# Design review: a minibinder against SixA

The target is phosphohistidine phosphatase SixA from Nitrospirota.

Target sequence: MECILIRHGIAVERDEWEGTDENRPLTERGKKRVRQAAAGLAALGCKPTHLFTSPFVRAYDTARLLRTVICPGLKMETREELAVGAKPEQLVSMLQALPSDAVVLCVGHEPFLGEVVSLLLCGKVLLNFPIKKAGAACIEMERKDRAGQCRLCWWVPPVQLRVLGKRARMKRQREPS

Starting binder: MYEEKIPLDKKMPVEIQLKIIIKIYSSFPYSDPILIIKFYPDNPTIVIESDSKELVDKVKEEVLKLL

In silico complex, binder last:
Amino acid sequence: MECILIRHGIAVERDEWEGTDENRPLTERGKKRVRQAAAGLAALGCKPTHLFTSPFVRAYDTARLLRTVICPGLKMETREELAVGAKPEQLVSMLQALPSDAVVLCVGHEPFLGEVVSLLLCGKVLLNFPIKKAGAACIEMERKDRAGQCRLCWWVPPVQLRVLGKRARMKRQREPS
Amino acid sequence: MYEEKIPLDKKMPVEIQLKIIIKIYSSFPYSDPILIIKFYPDNPTIVIESDSKELVDKVKEEVLKLL
């Protein structure tokens, strides 16, 4: 099973937002960069079988943009295990219940996603290496793997995802239809 | 895409994987050329991919210093 953890895109700053934190939206720049990063994930060969997101608006809208580019028509599910305040062990238990051949795209928040990475790779929450907004990490999990026995496949910053997407677009534009 | 493979004798500790990611992406922070680093556990291998042969070779040298 592959688990691709992606942090929501650039949101309106907390001190500039008068609504609830749950409803704090992506900026227009954030939406553009998420679409560009999505093209990079597609170019990496990301073909999700499951798409899960935090119910928070900035994460949910990130997941919607990712789906449009990567996996149109795939069911998108909101999960409290990805919400702000969730515990990493709950997400790990949810992932372990999925089919062994699943490719799972999870949209969430920091510091939570970094804690999940640390738990999966190290068996405890001790790593301090957060995923950047619209950046992603891929972790391979087997049902027999305990926390601390999973492997990091890749970690890609958002700038490199955007460049991968740009190159894939440019190649399509050069090919005759 | 050019690639270089660094075969390993055993599974790499996660701290070393993260040290590699941090060092390499801080040393080569620009978006051009493409630079992707992948880790494979079964025959433990680091794979470095880029549009630039020179960058792949340079990154391989830097990764080897961290092992």
């Amino acid at each position: 099973m592959e688990c691709i953890l992606i942090r929501h895109g650039i949101a309106v700053e907390r001190d500039e937002w008068e609504g609830t934190d749950e409803n704090r939206p992506l900026t227009e720049r954030g939406k553009k960069r998420v679409r560009q990063a999505a093209a990079g994930l597609a170019a990496l060969g990301c073909k999700p079988t499951h798409l899960f997101t935090s119910p928070f608006v900035r994460a949910y809208d990130t997941a919607r943009l990712l789906r449009t580019v990567i996996c149109p028509g795939l069911k998108m599910e909101t999960r409290e295990e990805l919400a702000v305040g969730a515990k990493p062990e709950q997400l790990v238990s949810m992932l372990q219940a999925l089919p062994s051949d699943a490719v799972v795209l999870c949209v969430g928040h920091e510091p939570f996603l970094g804690e999940v990475v640390s738990l999966l790779l190290c068996g405890k929450v001790l790593l301090n290496f957060p995923i950047k907004k619209a950046g992603a990490a891929c972790i391979e999990m087997e049902r027999k793997d305990r926390a601390g026995q999973c492997r990091l496949c890749w970690w890609v910053p958002p700038v490199q995802l955007r460049v991968l997407g740009k190159r894939a677009r440019m190649k399509r534009q050069r090919e005759p239809s | 895409m050019y690639e270089e493979k660094i075969p390993l004798d055993k599974k790499m500790p996660v701290e070393i994987q993260l040290k590699i990611i941090i060092k390499i992406y801080s040393s080569f922070p620009y978006s051009d050329p493409i630079l992707i680093i992948k880790f494979y556990p079964d025959n433990p291998t680091i794979v470095i991919e880029s549009d630039s042969k020179e960058l792949v070779d340079k990154v391989k040298e830097e990764v080897l210093k961290l092992l």

All structures and outcomes here are computed predictions, with nothing measured in the lab.

## 1. V14G

Against the starting design, V14G is predicted to give a far better binder. In the binder's first helix, V14 rests against target L121, while glycine only grazes L121, C150 and R151. Its neighbours gain: binder M12 makes a backbone hydrogen bond to target R151, E15 meets target C122, and Q17 meets R151, which binder P41 leaves. Removing the side chain probably lets this region settle closer. The variant becomes the running best.

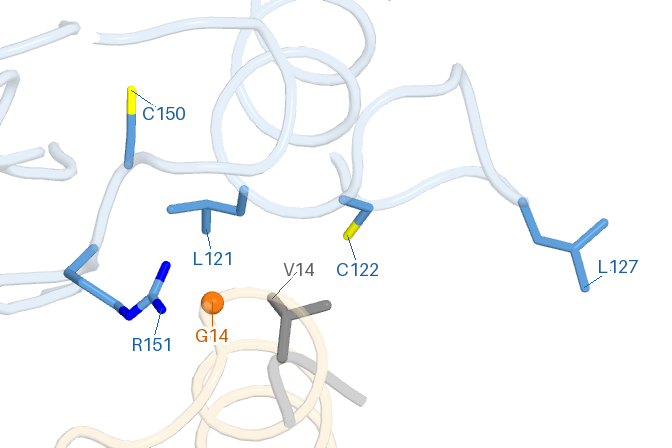
V14G, with the old residue in gray, the new in orange, and target L121, C122, L127, C150 and R151 in blue. Only one of the repeated predictions is pictured each time, with dashes for its possible hydrogen bonds; the description keeps to bonds found in a majority of the models.

## 2. L18I

L18I leaves a far weaker binder in the prediction. Binder L18, in the same helix, lies against target V117, L121, F129 and W155; isoleucine keeps only L121 and F129. The bond from binder M12 to target R151 also goes. Since both residues are hydrophobic and equal in size, fit in this setting is the likely problem. L18 stays.

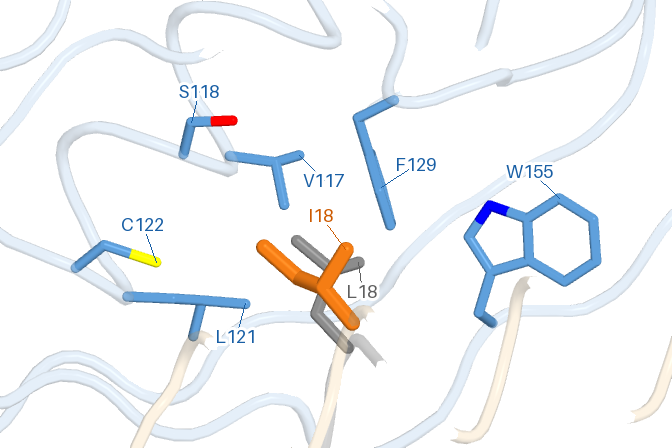
L18I beside target V117, L121, F129 and W155.

## 3. D51I

D51I is expected to make the binder less potent than the running best. Binder D51 forms a salt bridge from a loop to target R167. Isoleucine still touches the arginine but cannot pair with its charge, which plausibly explains the loss. D51 is retained.

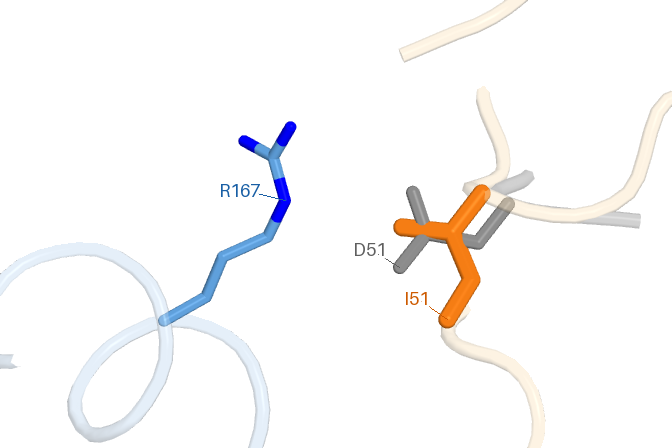
D51I beside target R167.

## 4. I21S

For I21S, the predicted effect on binding is favorable. Both residues contact target W155 from the first helix. With serine, binder L18 also reaches target L152 and binder Y25 reaches target Q160, although Q17 leaves target R151. A smaller side chain may help the helix seat itself. I21S is carried forward with V14G.

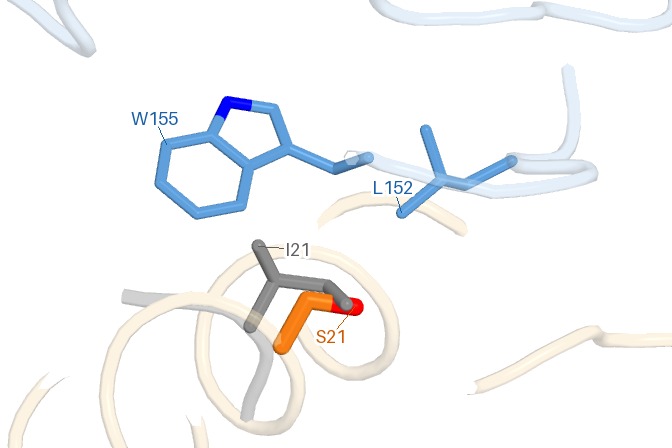
I21S with target L152 and W155.

## 5. L18P

Against the running best, L18P is predicted to give a far poorer binder. Proline keeps target L121 and F129 but gives up L152 and W155. Binder E15 also loses target C122, and Y30 loses its backbone bond to target Q160. Proline lacks an amide hydrogen and may distort the helix, disturbing contacts well beyond its own. The replacement is dropped.

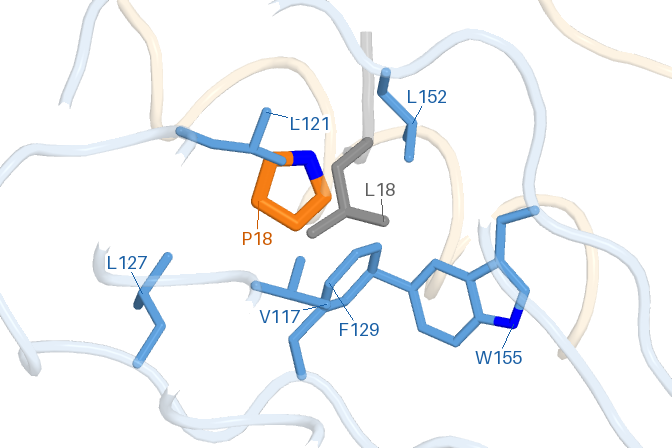
L18P among target L121, F129, L152 and W155.

## 6. S31F+F39L

S31F+F39L leaves predicted binding far weaker. Beforehand, binder loop residue S31 touches target V159, while F39, in the second strand, lies against target L152 and pairs backbone to backbone with C153. The variant cannot be placed reliably on the target, so its contacts offer no explanation, and neither replacement can be blamed alone. Both are discarded.

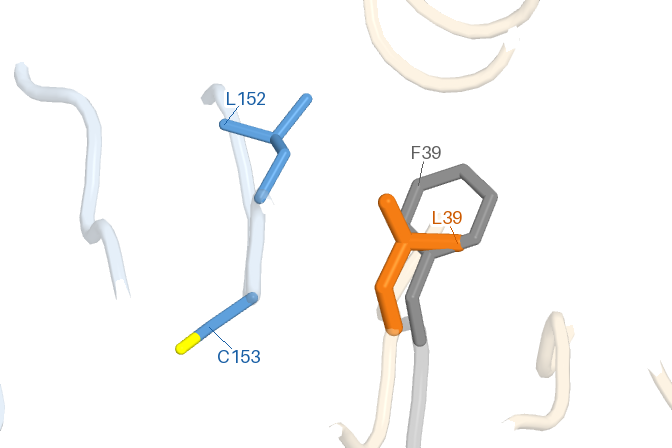
F39L with target L152 and C153.

## 7. D32L

D32L is expected to render the binder far less potent than the running best. The salt bridge from binder loop residue D32 to target R167 gives way to a backbone hydrogen bond, and binder Y30 loses its bond to target Q160. Together with D51I, this suggests that R167 needs acidic partners. D32 stays.

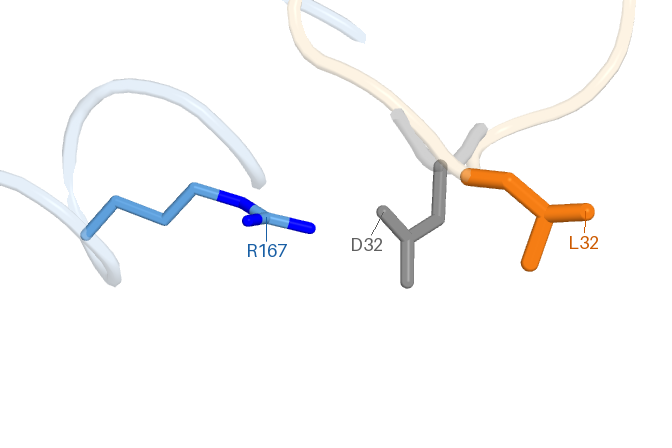
D32L next to target R167.

## 8. K11G

For K11G, the computed effect on binding is about neutral. Binder K11, in a loop, forms a salt bridge with target E142, whereas glycine only brushes target R151. Binder P33 also loses a backbone bond to target Q160. This salt bridge appears more dispensable than those to R167. The running best keeps K11.

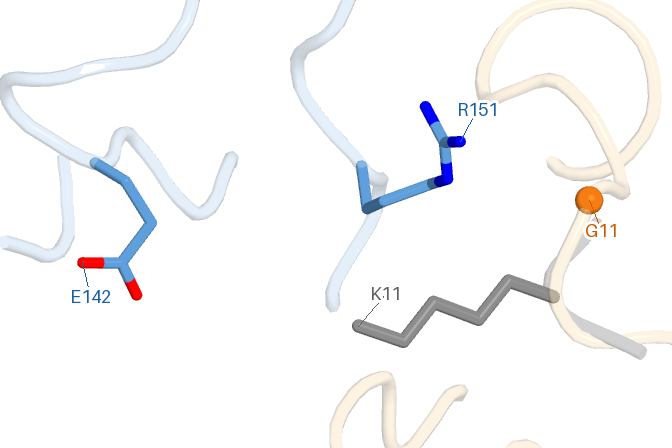
K11G with target E142 and R151.

## 9. M12Q+L18V

Against the running best, M12Q+L18V is predicted to leave binding essentially unchanged. In the binder's loop, Q12 preserves the backbone bond to target R151. Binder V18 holds target L121, F129 and L152 but loses W155. Neither losing W155 nor branching near the backbone is therefore always costly. Keeping L152, which I18 and P18 lack, may matter, or M12Q may compensate. Neither replacement is adopted.

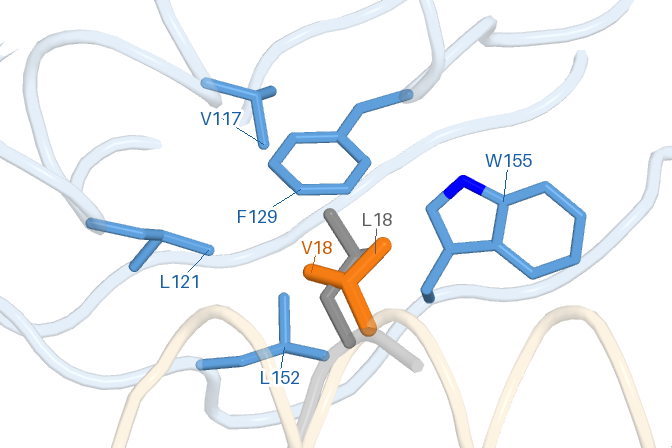
L18V among target L121, F129, L152 and W155.

## 10. Q17E

Q17E leaves an about equally good binder in the prediction. Glutamate keeps this helix position's contact with target L152 and the hydrogen bond to its backbone, and adds a salt bridge to target R151. Elsewhere, binder D51 gains contact with target R167 as I34 loses it, and P33 loses its bond to target Q160. These changes may cancel out. Q17 stays.

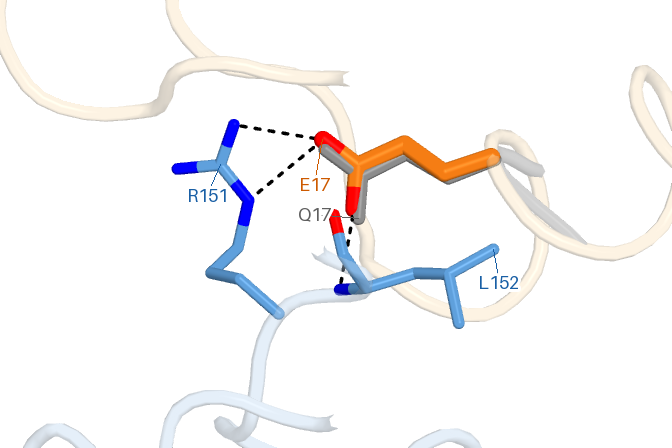
Q17E beside target R151 and L152.

## 11. I22H

I22H is expected to make the binder more potent than the running best. Binder I22, in the first helix, contacts target F129 and W155; histidine in this variant contacts only F129. Its ring may suit that aromatic neighbour, but the contacts alone do not explain the gain. I22H is carried forward.

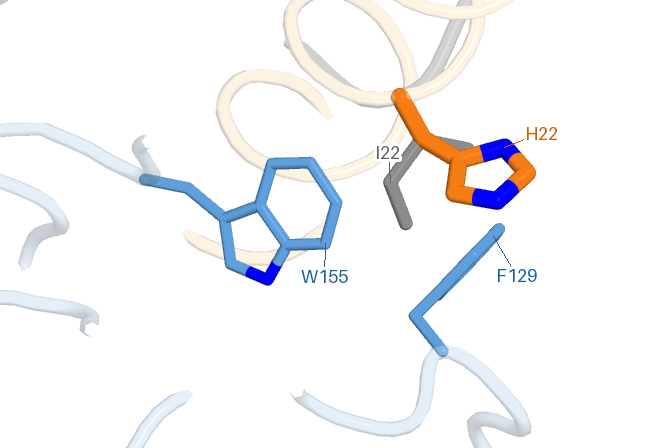
I22H with target F129 and W155.

## 12. P33H+I34V

For P33H+I34V, the predicted effect on binding is favorable. In this binder loop, P33 only skims target Q160, while H33 makes a backbone hydrogen bond to it. V34 keeps target V163 and R167 and adds L164, and binder D51 gains contact with R167. The loop may fit the target helix better, though the credit cannot be divided between the replacements. Both join the running best.

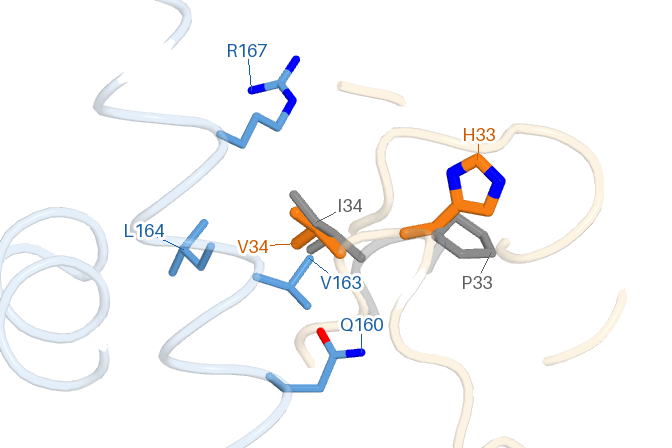
P33H+I34V beside target Q160, V163, L164 and R167.

## 13. S21M

Against the running best, S21M is predicted to give a far poorer binder. Methionine keeps target W155 and reaches L152, but binder Q17 loses both its contact and its hydrogen bond with L152, and E15 leaves target C122. The longer side chain probably crowds out Q17, consistent with serine also outperforming isoleucine here. S21 is retained.

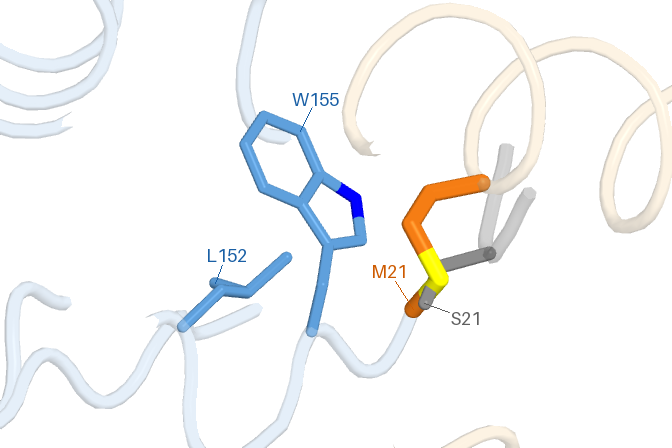
S21M with target L152 and W155.

## 14. L67I

L67I leaves predicted binding about as strong as before. Neither side chain at the binder's C-terminus makes lasting contact with the target, so this conservative replacement has little to act on. L67 stays.

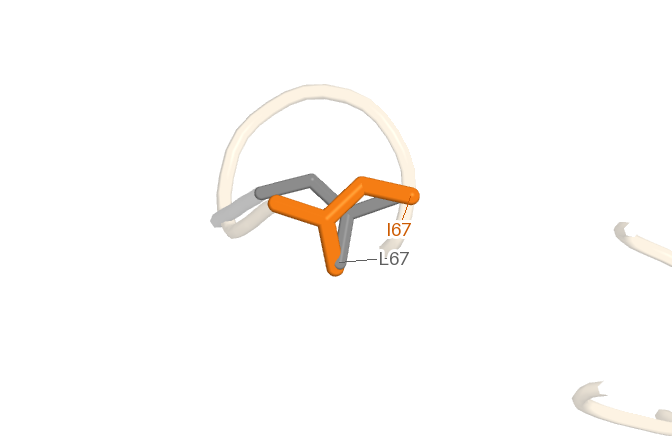
L67I, with no target residue close enough to be drawn.

## 15. I37L

I37L is expected to leave the binder about as potent as the running best. From the second strand, both residues make only glancing contact with target C153 and W154, so the difference in their shapes probably matters little. I37 is kept.

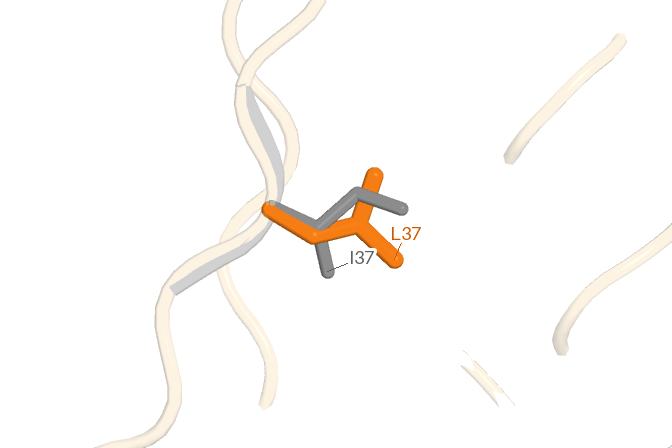
I37L, shown without any target residues.

## 16. Q17V+V34I

For Q17V+V34I, the predicted effect on binding is strongly unfavorable. Binder V17 still touches target L152, but its side chain cannot hydrogen-bond to that backbone. Binder I34 keeps target L164 and R167 and loses V163. Binder E15 shifts from target C122 to L126, L18 trades target L152 for S118, and I36 leaves target V156. Since earlier running bests tolerate I34, Q17V is the likelier cause, but no variant isolates it. Neither is kept.

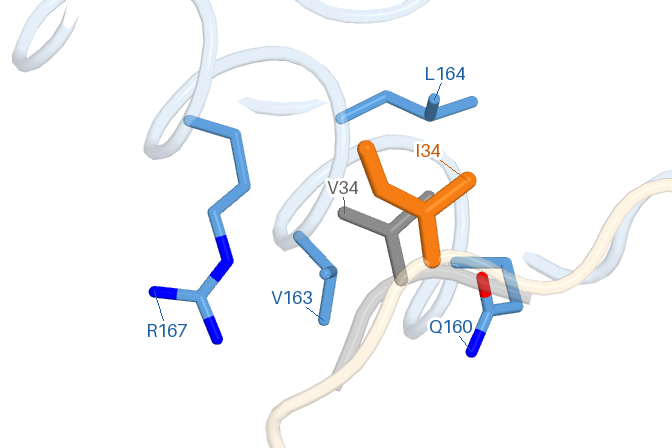
V34I beside target Q160, V163, L164 and R167.

## The resulting design

The overall best is variant 12, carrying V14G+I21S+I22H+P33H+I34V. It is predicted to bind far better than the starting design, with a confidently modelled interface.

Final binder: MYEEKIPLDKKMPGEIQLKISHKIYSSFPYSDHVLIIKFYPDNPTIVIESDSKELVDKVKEEVLKLL

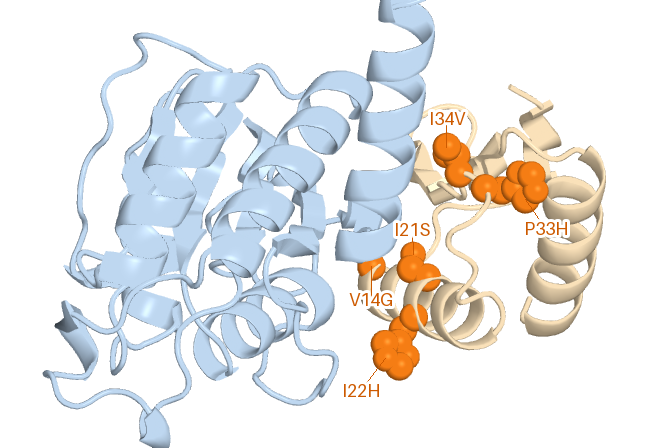
The whole complex, with the target in pale blue, the binder in pale orange and the side chains that differ from the start as orange spheres.

## What this target wants from a binder

The predictions favor a helix laid across the hydrophobic patch formed by target L121, F129, L152 and W155. On the binder, leucine is the best-supported choice at 18 and histidine improves on isoleucine at 22, while Y25 extends the contact to target P157 and Q160. Positions 14 and 21 do best small, as glycine and serine. Position 17 appears to need a side chain that hydrogen-bonds to the backbone of target L152, as glutamine and glutamate do.

Beyond the helix, the favored design pairs the backbone of binder F39 with target C153 and sets hydrophobic V34 and I36 against the surface around target L164. Binder Y30, H33 and L35 make backbone bonds to target Q160. Aspartates at binder 32 and 51 suit the positive charge of target R167.

The predictions argue against hydrophobic replacements for those aspartates, bulk at 21, and isoleucine or proline at 18. They also disfavor S31F+F39L and Q17V+V34I, each judged only as a pair.